# Editing a nanobody against Bradyrhizobium PetE

The starting design was a 112-residue nanobody (VHH), modelled against a patch made mostly of loops on the PetE protein from Bradyrhizobium.

Target sequence: MKLSLFFLASATTLGLCCDPVSAKTVSISIMSGPFRFEPQSVDANPGDTITWTNTTNTQHTISPDQDGAFPEKDPIESKETYSITVPANVGPLPYHCNFHPMNATINVVKP

Starting nanobody: EVQLVESGGGLVQAGGSLRLSCVASGININLRVMAWYRQPPGNERDWVATIKDDSTFYADSVKGRFTVSRDNAKNTLYLQMNSLEPEDTATYYCWDRDTDIWGQGTLVTVSS

Predicted structure:
Amino acid sequence: MKLSLFFLASATTLGLCCDPVSAKTVSISIMSGPFRFEPQSVDANPGDTITWTNTTNTQHTISPDQDGAFPEKDPIESKETYSITVPANVGPLPYHCNFHPMNATINVVKP
Amino acid sequence: EVQLVESGGGLVQAGGSLRLSCVASGININLRVMAWYRQPPGNERDWVATIKDDSTFYADSVKGRFTVSRDNAKNTLYLQMNSLEPEDTATYYCWDRDTDIWGQGTLVTVSS
């Protein structure tokens, strides 16, 4: 007498392959000859750490173009380091030095 | 058009004093980030001092000798230079951060 044919086609849906984002440190140097942020443009994810090192022999600032976009460092002394946590909002975070004509950008991107 | 015009440079003996002026037009200097730079003969421009709001900042080589200030009524930035040394010999420039405009410079010569 006839077969019970239950084919459960389990479509194994390959789940969305998104690894959890691990926080990382992005390093930026303040360089001389000419005075600049190096790299001038960096990509970072929300929650990453940005660390600046002033490798020059003079003071600089790390100042967001829009007040309060991230905590300002005013001044960053010769050989000093400064770190921030990358904010949650995706988009560019342009910044500058108040003492020298230097500009740079942190591009906050989704992981 | 934004213009910055420096004046007050000249020849002065070591130990002497001099006051530089930077008259701005086309901008109101109130609450702006502005700076003095200097270019020694045969060298690059060096940062000297910055005024930001009510705060002032100085290069180590001039701390305690130089004072930056502004007179908003005259739209003028000042650099008071005391205890001048031959190493202070340079062309001094006024700079406005937001416009990235420089003045023409004023020459200071400090003789020993």

All structures and effects on binding here were computed from a model's assessment of the interface, and none was measured. Numbering runs sequentially along each chain, with no antibody scheme applied.

The binder's W47, T50, F57 and W95 gathered around the target's F99, while its Y37 hydrogen-bonded to that residue's backbone. Nearby, binder V33 and R97 met target N98, and binder K52 formed salt bridges with target E72 and D74. Each variant was made from the running best, initially this design.

## W95->H + R97->Q

In CDR3, W95 lay against target F99, H100 and P101, and R97 hydrogen-bonded to target H96 and N98. Replacing both was predicted to be very harmful, and the nanobody could no longer be placed reliably. A smaller ring and a shorter, neutral side chain probably covered this loop poorly, though their effects could not be separated.

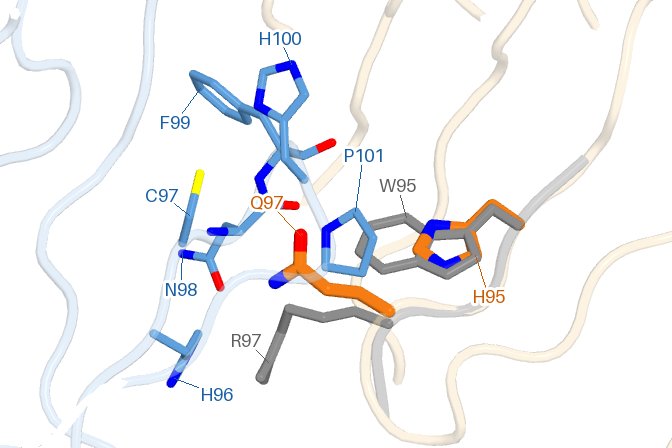
W95->H + R97->Q laid onto the earlier pose, with old side chains gray, new ones orange, and target H96, C97, N98, F99, H100 and P101 blue. Throughout, dashed lines are the polar contacts of just the one model drawn; some don't hold up in repeat predictions, and the text doesn't count them.

## V33->F + R97->W

V33 in CDR1 touched target N98, as did binder R97, which also reached target H96. The predicted effect was strongly negative. No dependable binding arrangement emerged, perhaps because two bulky aromatics crowded a polar spot that had accepted arginine's hydrogen bonds.

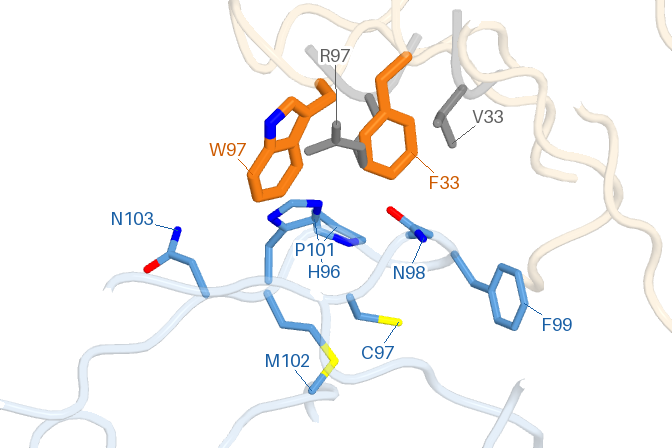
V33->F + R97->W beside target H96, N98, F99 and their neighbours.

## Y58->F

Y58 in CDR2 only grazed the target's Q59. Removing its hydroxyl was predicted to be very helpful, and this variant became the running best.

The backbone of F58 now hydrogen-bonded to target Q59, and binder D60 gained a hydrogen bond to the same residue. Neither bond involved the edited ring, so the benefit was probably indirect, with this stretch of the binder settling into a better position.

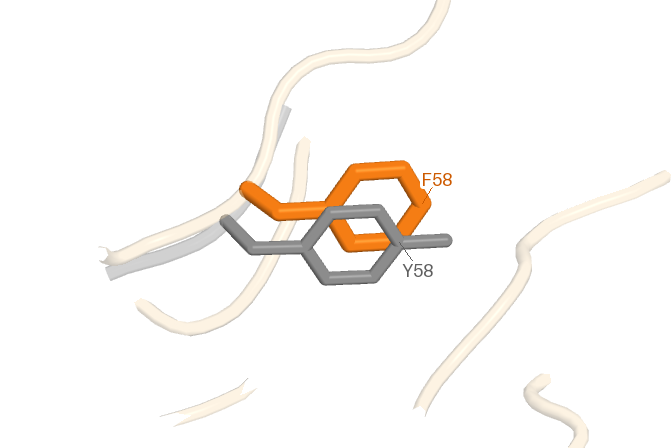
Y58->F, with no target residue near enough to be drawn.

## F57->I

The ring of F57 in CDR2 rested on target D74 and F99. Isoleucine had a large negative predicted effect and left the binding position uncertain. It is also hydrophobic, but shorter and branched, which suggests that the site needed the reach and flat face of an aromatic ring.

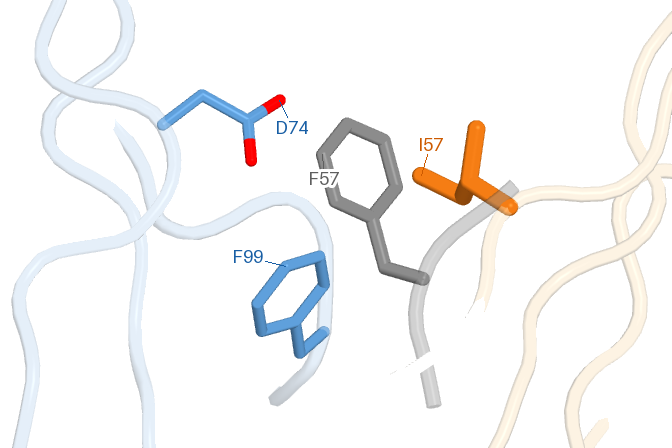
F57->I next to target D74 and F99.

## V33->T + S55->K

Binder V33 sat against target N98, while S55 in CDR2 had no consistent contact. Together the edits were predicted to be helpful, and both were carried forward with F58.

T33 kept the contact with N98, and K55 formed a salt bridge with target D74. That charge pair is a plausible source of the gain, although threonine, similar to valine in shape but polar, may also have suited the asparagine.

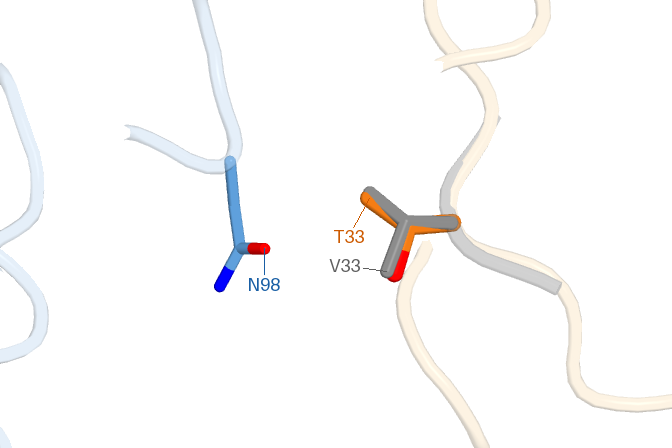
V33->T beside target N98.

## K52->N + F57->R

In the running best, binder K52 paired with target E72, and binder F57 still lay on target D74 and F99. This variant was predicted to be severely harmful, with no trustworthy placement on PetE. Arginine might seem a good partner for D74, but it apparently could not make up for losing both a salt bridge and an aromatic contact.

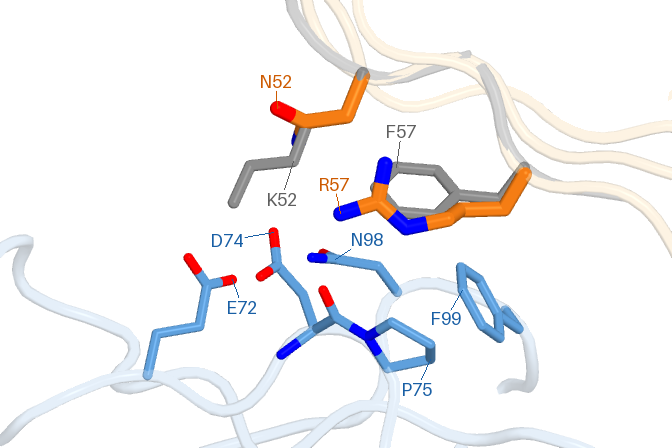
K52->N + F57->R laid onto the earlier pose, with target E72, D74, P75, N98 and F99.

## T33->K + T50->W

The binder's T33 and T50 touched target N98 and F99, respectively. The prediction was strongly negative, and the model could not settle on a complex. Both threonines sat right against the target loop, where there was probably too little room for much larger side chains.

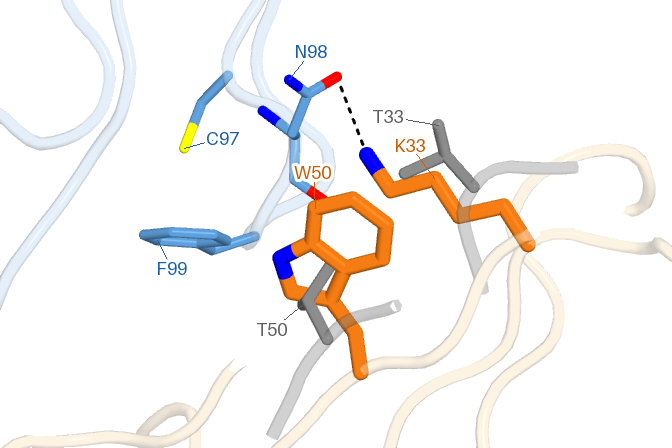
T33->K + T50->W near target C97, N98 and F99.

## T33->Y

This edit changed only binder T33, the neighbour of target N98. Tyrosine was predicted to be very harmful and gave no reliable docking. Here position 33 alone was responsible, supporting a size limit that would also fit the earlier phenylalanine and lysine variants.

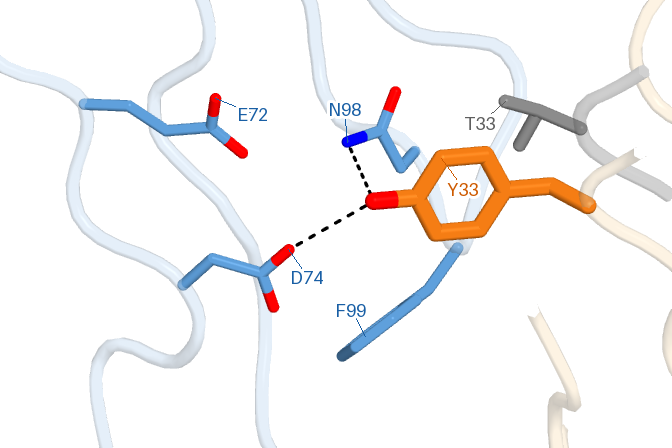
T33->Y with target E72, D74, N98 and F99.

## I29->V + D54->E

Neither I29 in CDR1 nor D54 in CDR2 made lasting contact with the target. The predicted effect was positive, so both edits joined the running best. V29 and E54 made no lasting contact either, leaving the gain unexplained by the interface. A subtle change in loop shape is one possibility.

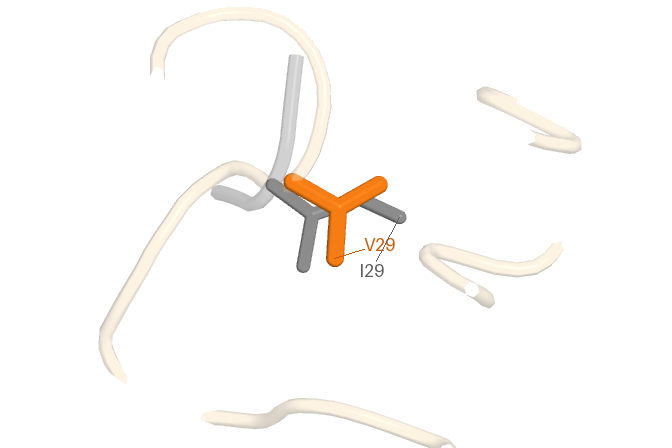
I29->V, with no target residue close enough to show.

## A59->V + D100->G

Binder A59 brushed target Q59, and D100 in CDR3 brushed target P101. The pair was predicted to be harmless but brought no gain, and it was not kept. V59 lightly touched target T58 and Q59, while G100 had no stable contact. Both positions seemed peripheral enough to tolerate these changes.

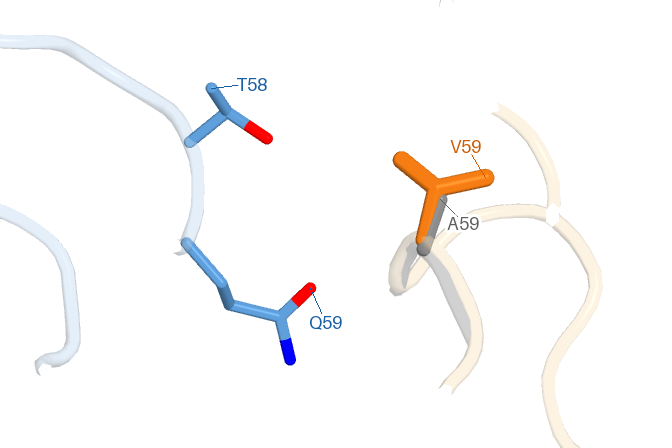
A59->V beside target T58 and Q59.

## F57->S + R97->I

Binder F57 covered target D74 and F99. Binder R97 lay along target H96 and N98, by now without its initial hydrogen bonds. A large negative effect was predicted, and the complex became ill-defined. Serine removed the ring and isoleucine shortened the reach of position 97, probably weakening two parts of the interface at once.

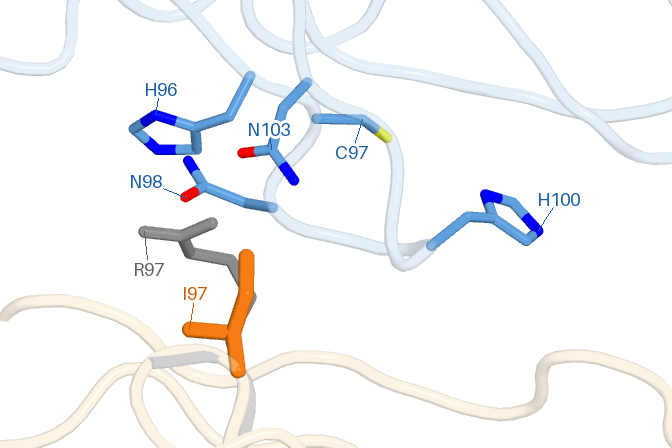
R97->I laid onto the earlier pose, with target H96, C97, N98, H100 and N103.

## F58->L + A59->L

Binder F58 made a backbone hydrogen bond to target Q59, which binder A59 only skimmed. The two leucines were predicted to be harmful.

L58 lost the bond and kept only a faint contact with Q59, while L59 just reached target T58 and Q59. Leucine has the same backbone groups as phenylalanine, so the new side chains presumably shifted how this segment sat.

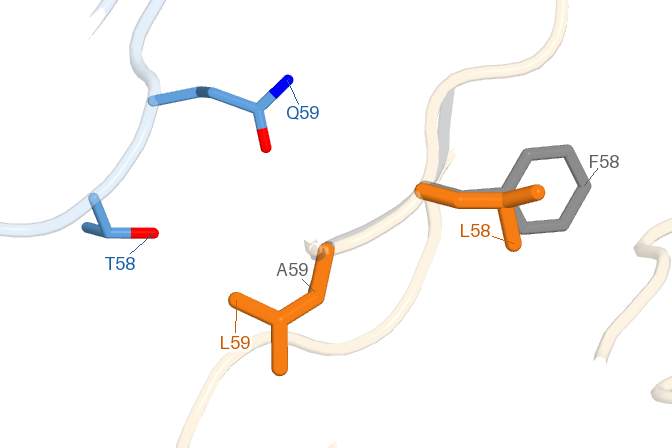
F58->L + A59->L near target T58 and Q59.

## T50->S + F57->L

Binder T50 and F57 both pressed on target F99, with F57 also meeting target D74. These fairly conservative edits were predicted to be very harmful, and no convincing bound arrangement remained. Losing a methyl group and an aromatic ring probably left F99 poorly enclosed.

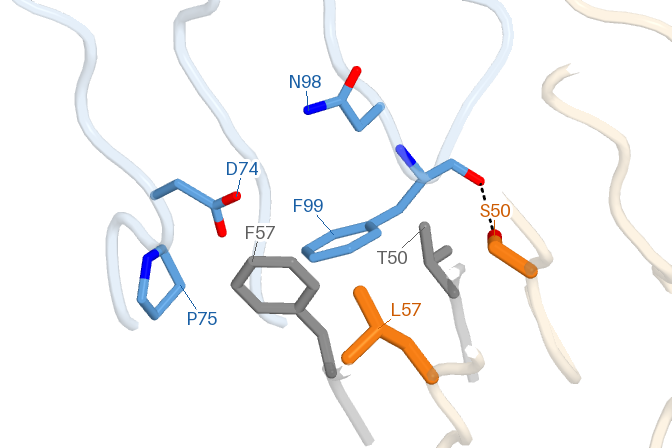
T50->S + F57->L with target D74, P75, N98 and F99.

## F57->Y + D100->G

Binder F57 contacted target D74 and F99, whereas binder D100 scarcely reached target P101. The predicted effect was negative.

Y57 kept both contacts and added a hydrogen bond to D74, and G100 had no regular partner. Elsewhere, binder K52 gained contact with target N98, but binder K55 lost its salt bridge to D74. The new hydroxyl may have competed with that lysine for the carboxylate, although a contribution from G100 cannot be excluded.

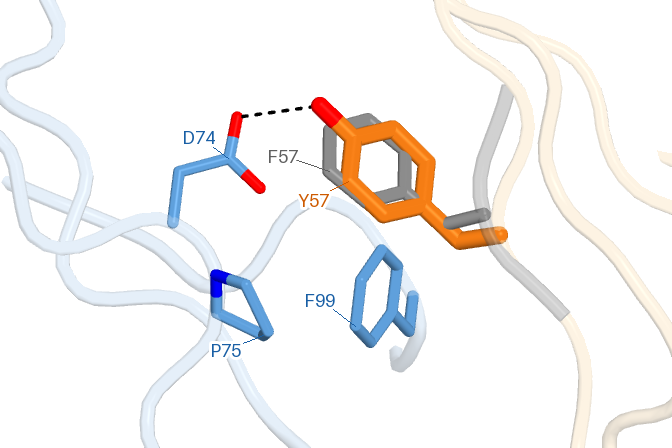
F57->Y beside target D74, P75 and F99.

## T50->N + D100->V

Binder T50 sat against target F99, and binder D100 was at the fringe of target P101. This combination was predicted to be highly harmful, leaving no placement clear enough to read contacts from. Asparagine's polar amide may have fitted badly against the phenyl ring, but neither edit was tested alone.

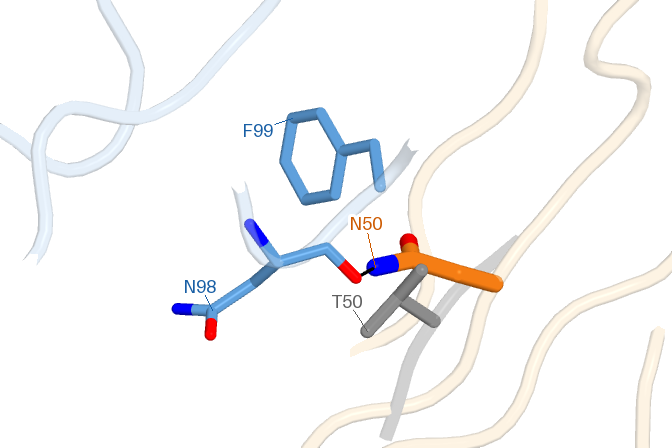
T50->N next to target N98 and F99.

## K55->Y

Binder K55 formed the salt bridge with target D74. For tyrosine, the predicted effect was strongly negative.

Y55 found no consistent partner, and the backbone hydrogen bond from binder F58 to target Q59 also disappeared. This supported a role for the positive charge. However, earlier designs had managed with serine here, so the bulky ring may also have disturbed the seating of CDR2.

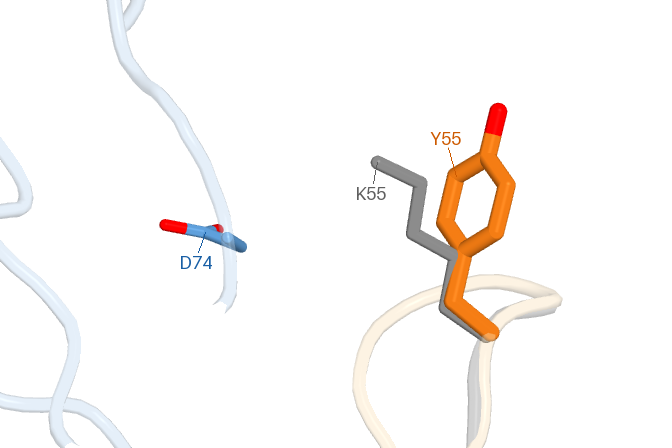
K55->Y near target D74.

## K52->E + F57->Y

Binder K52 was paired with target E72, and binder F57 leaned on target D74 and F99. The variant was predicted to be harmful.

E52 hydrogen-bonded to target N98 but brought a negative charge close to D74. Y57 contacted target D74, P75 and F99, and binder K55 again lost its salt bridge. Charge repulsion probably contributed, while the loss of the same bridge in both Y57 variants also cast suspicion on the tyrosine.

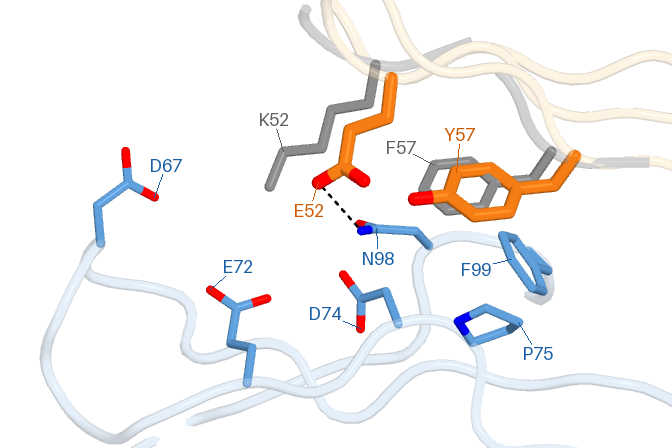
K52->E + F57->Y among target D67, E72, D74, P75, N98 and F99.

## F57->I + R97->T

Binder F57 lay against target D74 and F99, and binder R97 against target H96 and N98. The predicted effect was large and negative, with no reliable complex. F57->I had already done comparable damage alone, so this variant said little about threonine at 97 except that it offered no rescue.

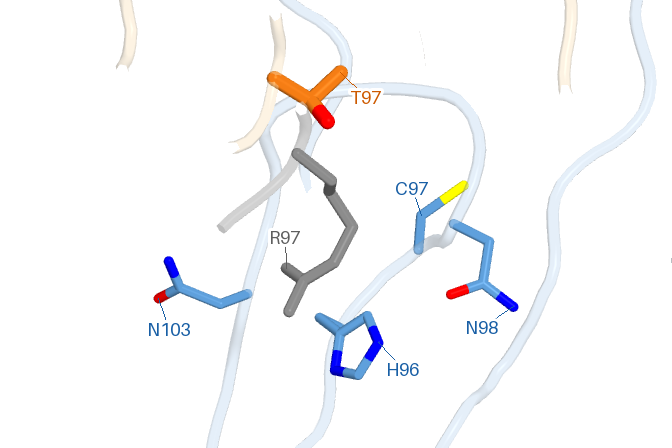
R97->T beside target H96, C97, N98 and N103.

## The final design and what the target wants

The best design overall carried I29->V + V33->T + D54->E + S55->K + Y58->F. It was predicted to be a large improvement on the start, and its interface was modelled with confidence.

Final nanobody: EVQLVESGGGLVQAGGSLRLSCVASGINVNLRTMAWYRQPPGNERDWVATIKDEKTFFADSVKGRFTVSRDNAKNTLYLQMNSLEPEDTATYYCWDRDTDIWGQGTLVTVSS

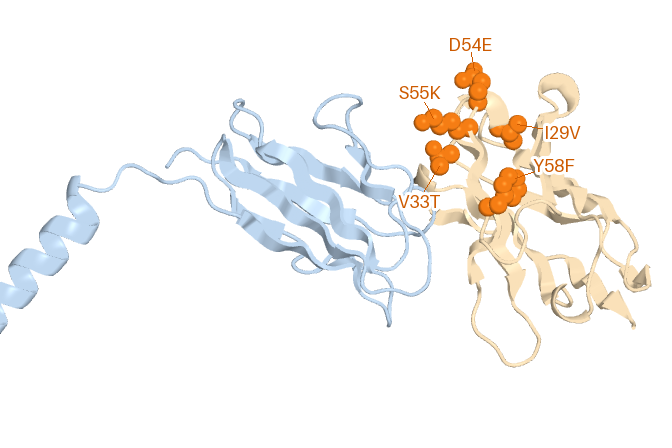
The final complex, with the target pale blue, the binder pale orange and the side chains that differ from the start as orange spheres.

The predictions favored a largely aromatic enclosure for target F99, built from binder W47, F57, W95 and the compact T50, with Y37 bonding to the target backbone. W47 and Y37 were never edited, and T50 and W95 changed only in pairs, so their individual importance remained uncertain. Every variant that replaced F57 fared worse, though those with tyrosine suffered less.

Opposite the acidic target residues E72 and D74, the predictions favored lysines at binder positions 52 and 55. Around target N98, they favored a small residue at 33, threonine or valine, and keeping R97, although that arginine was never changed alone. At binder position 58, phenylalanine best supported the backbone hydrogen bond to target Q59.

The computed results argued against bulk at binder positions 33 and 50, a non-aromatic residue at 57, and removing or reversing the positive charges facing the acidic patch. A new hydrogen bond was not enough to improve either variant that lost the salt bridge to target D74 in exchange.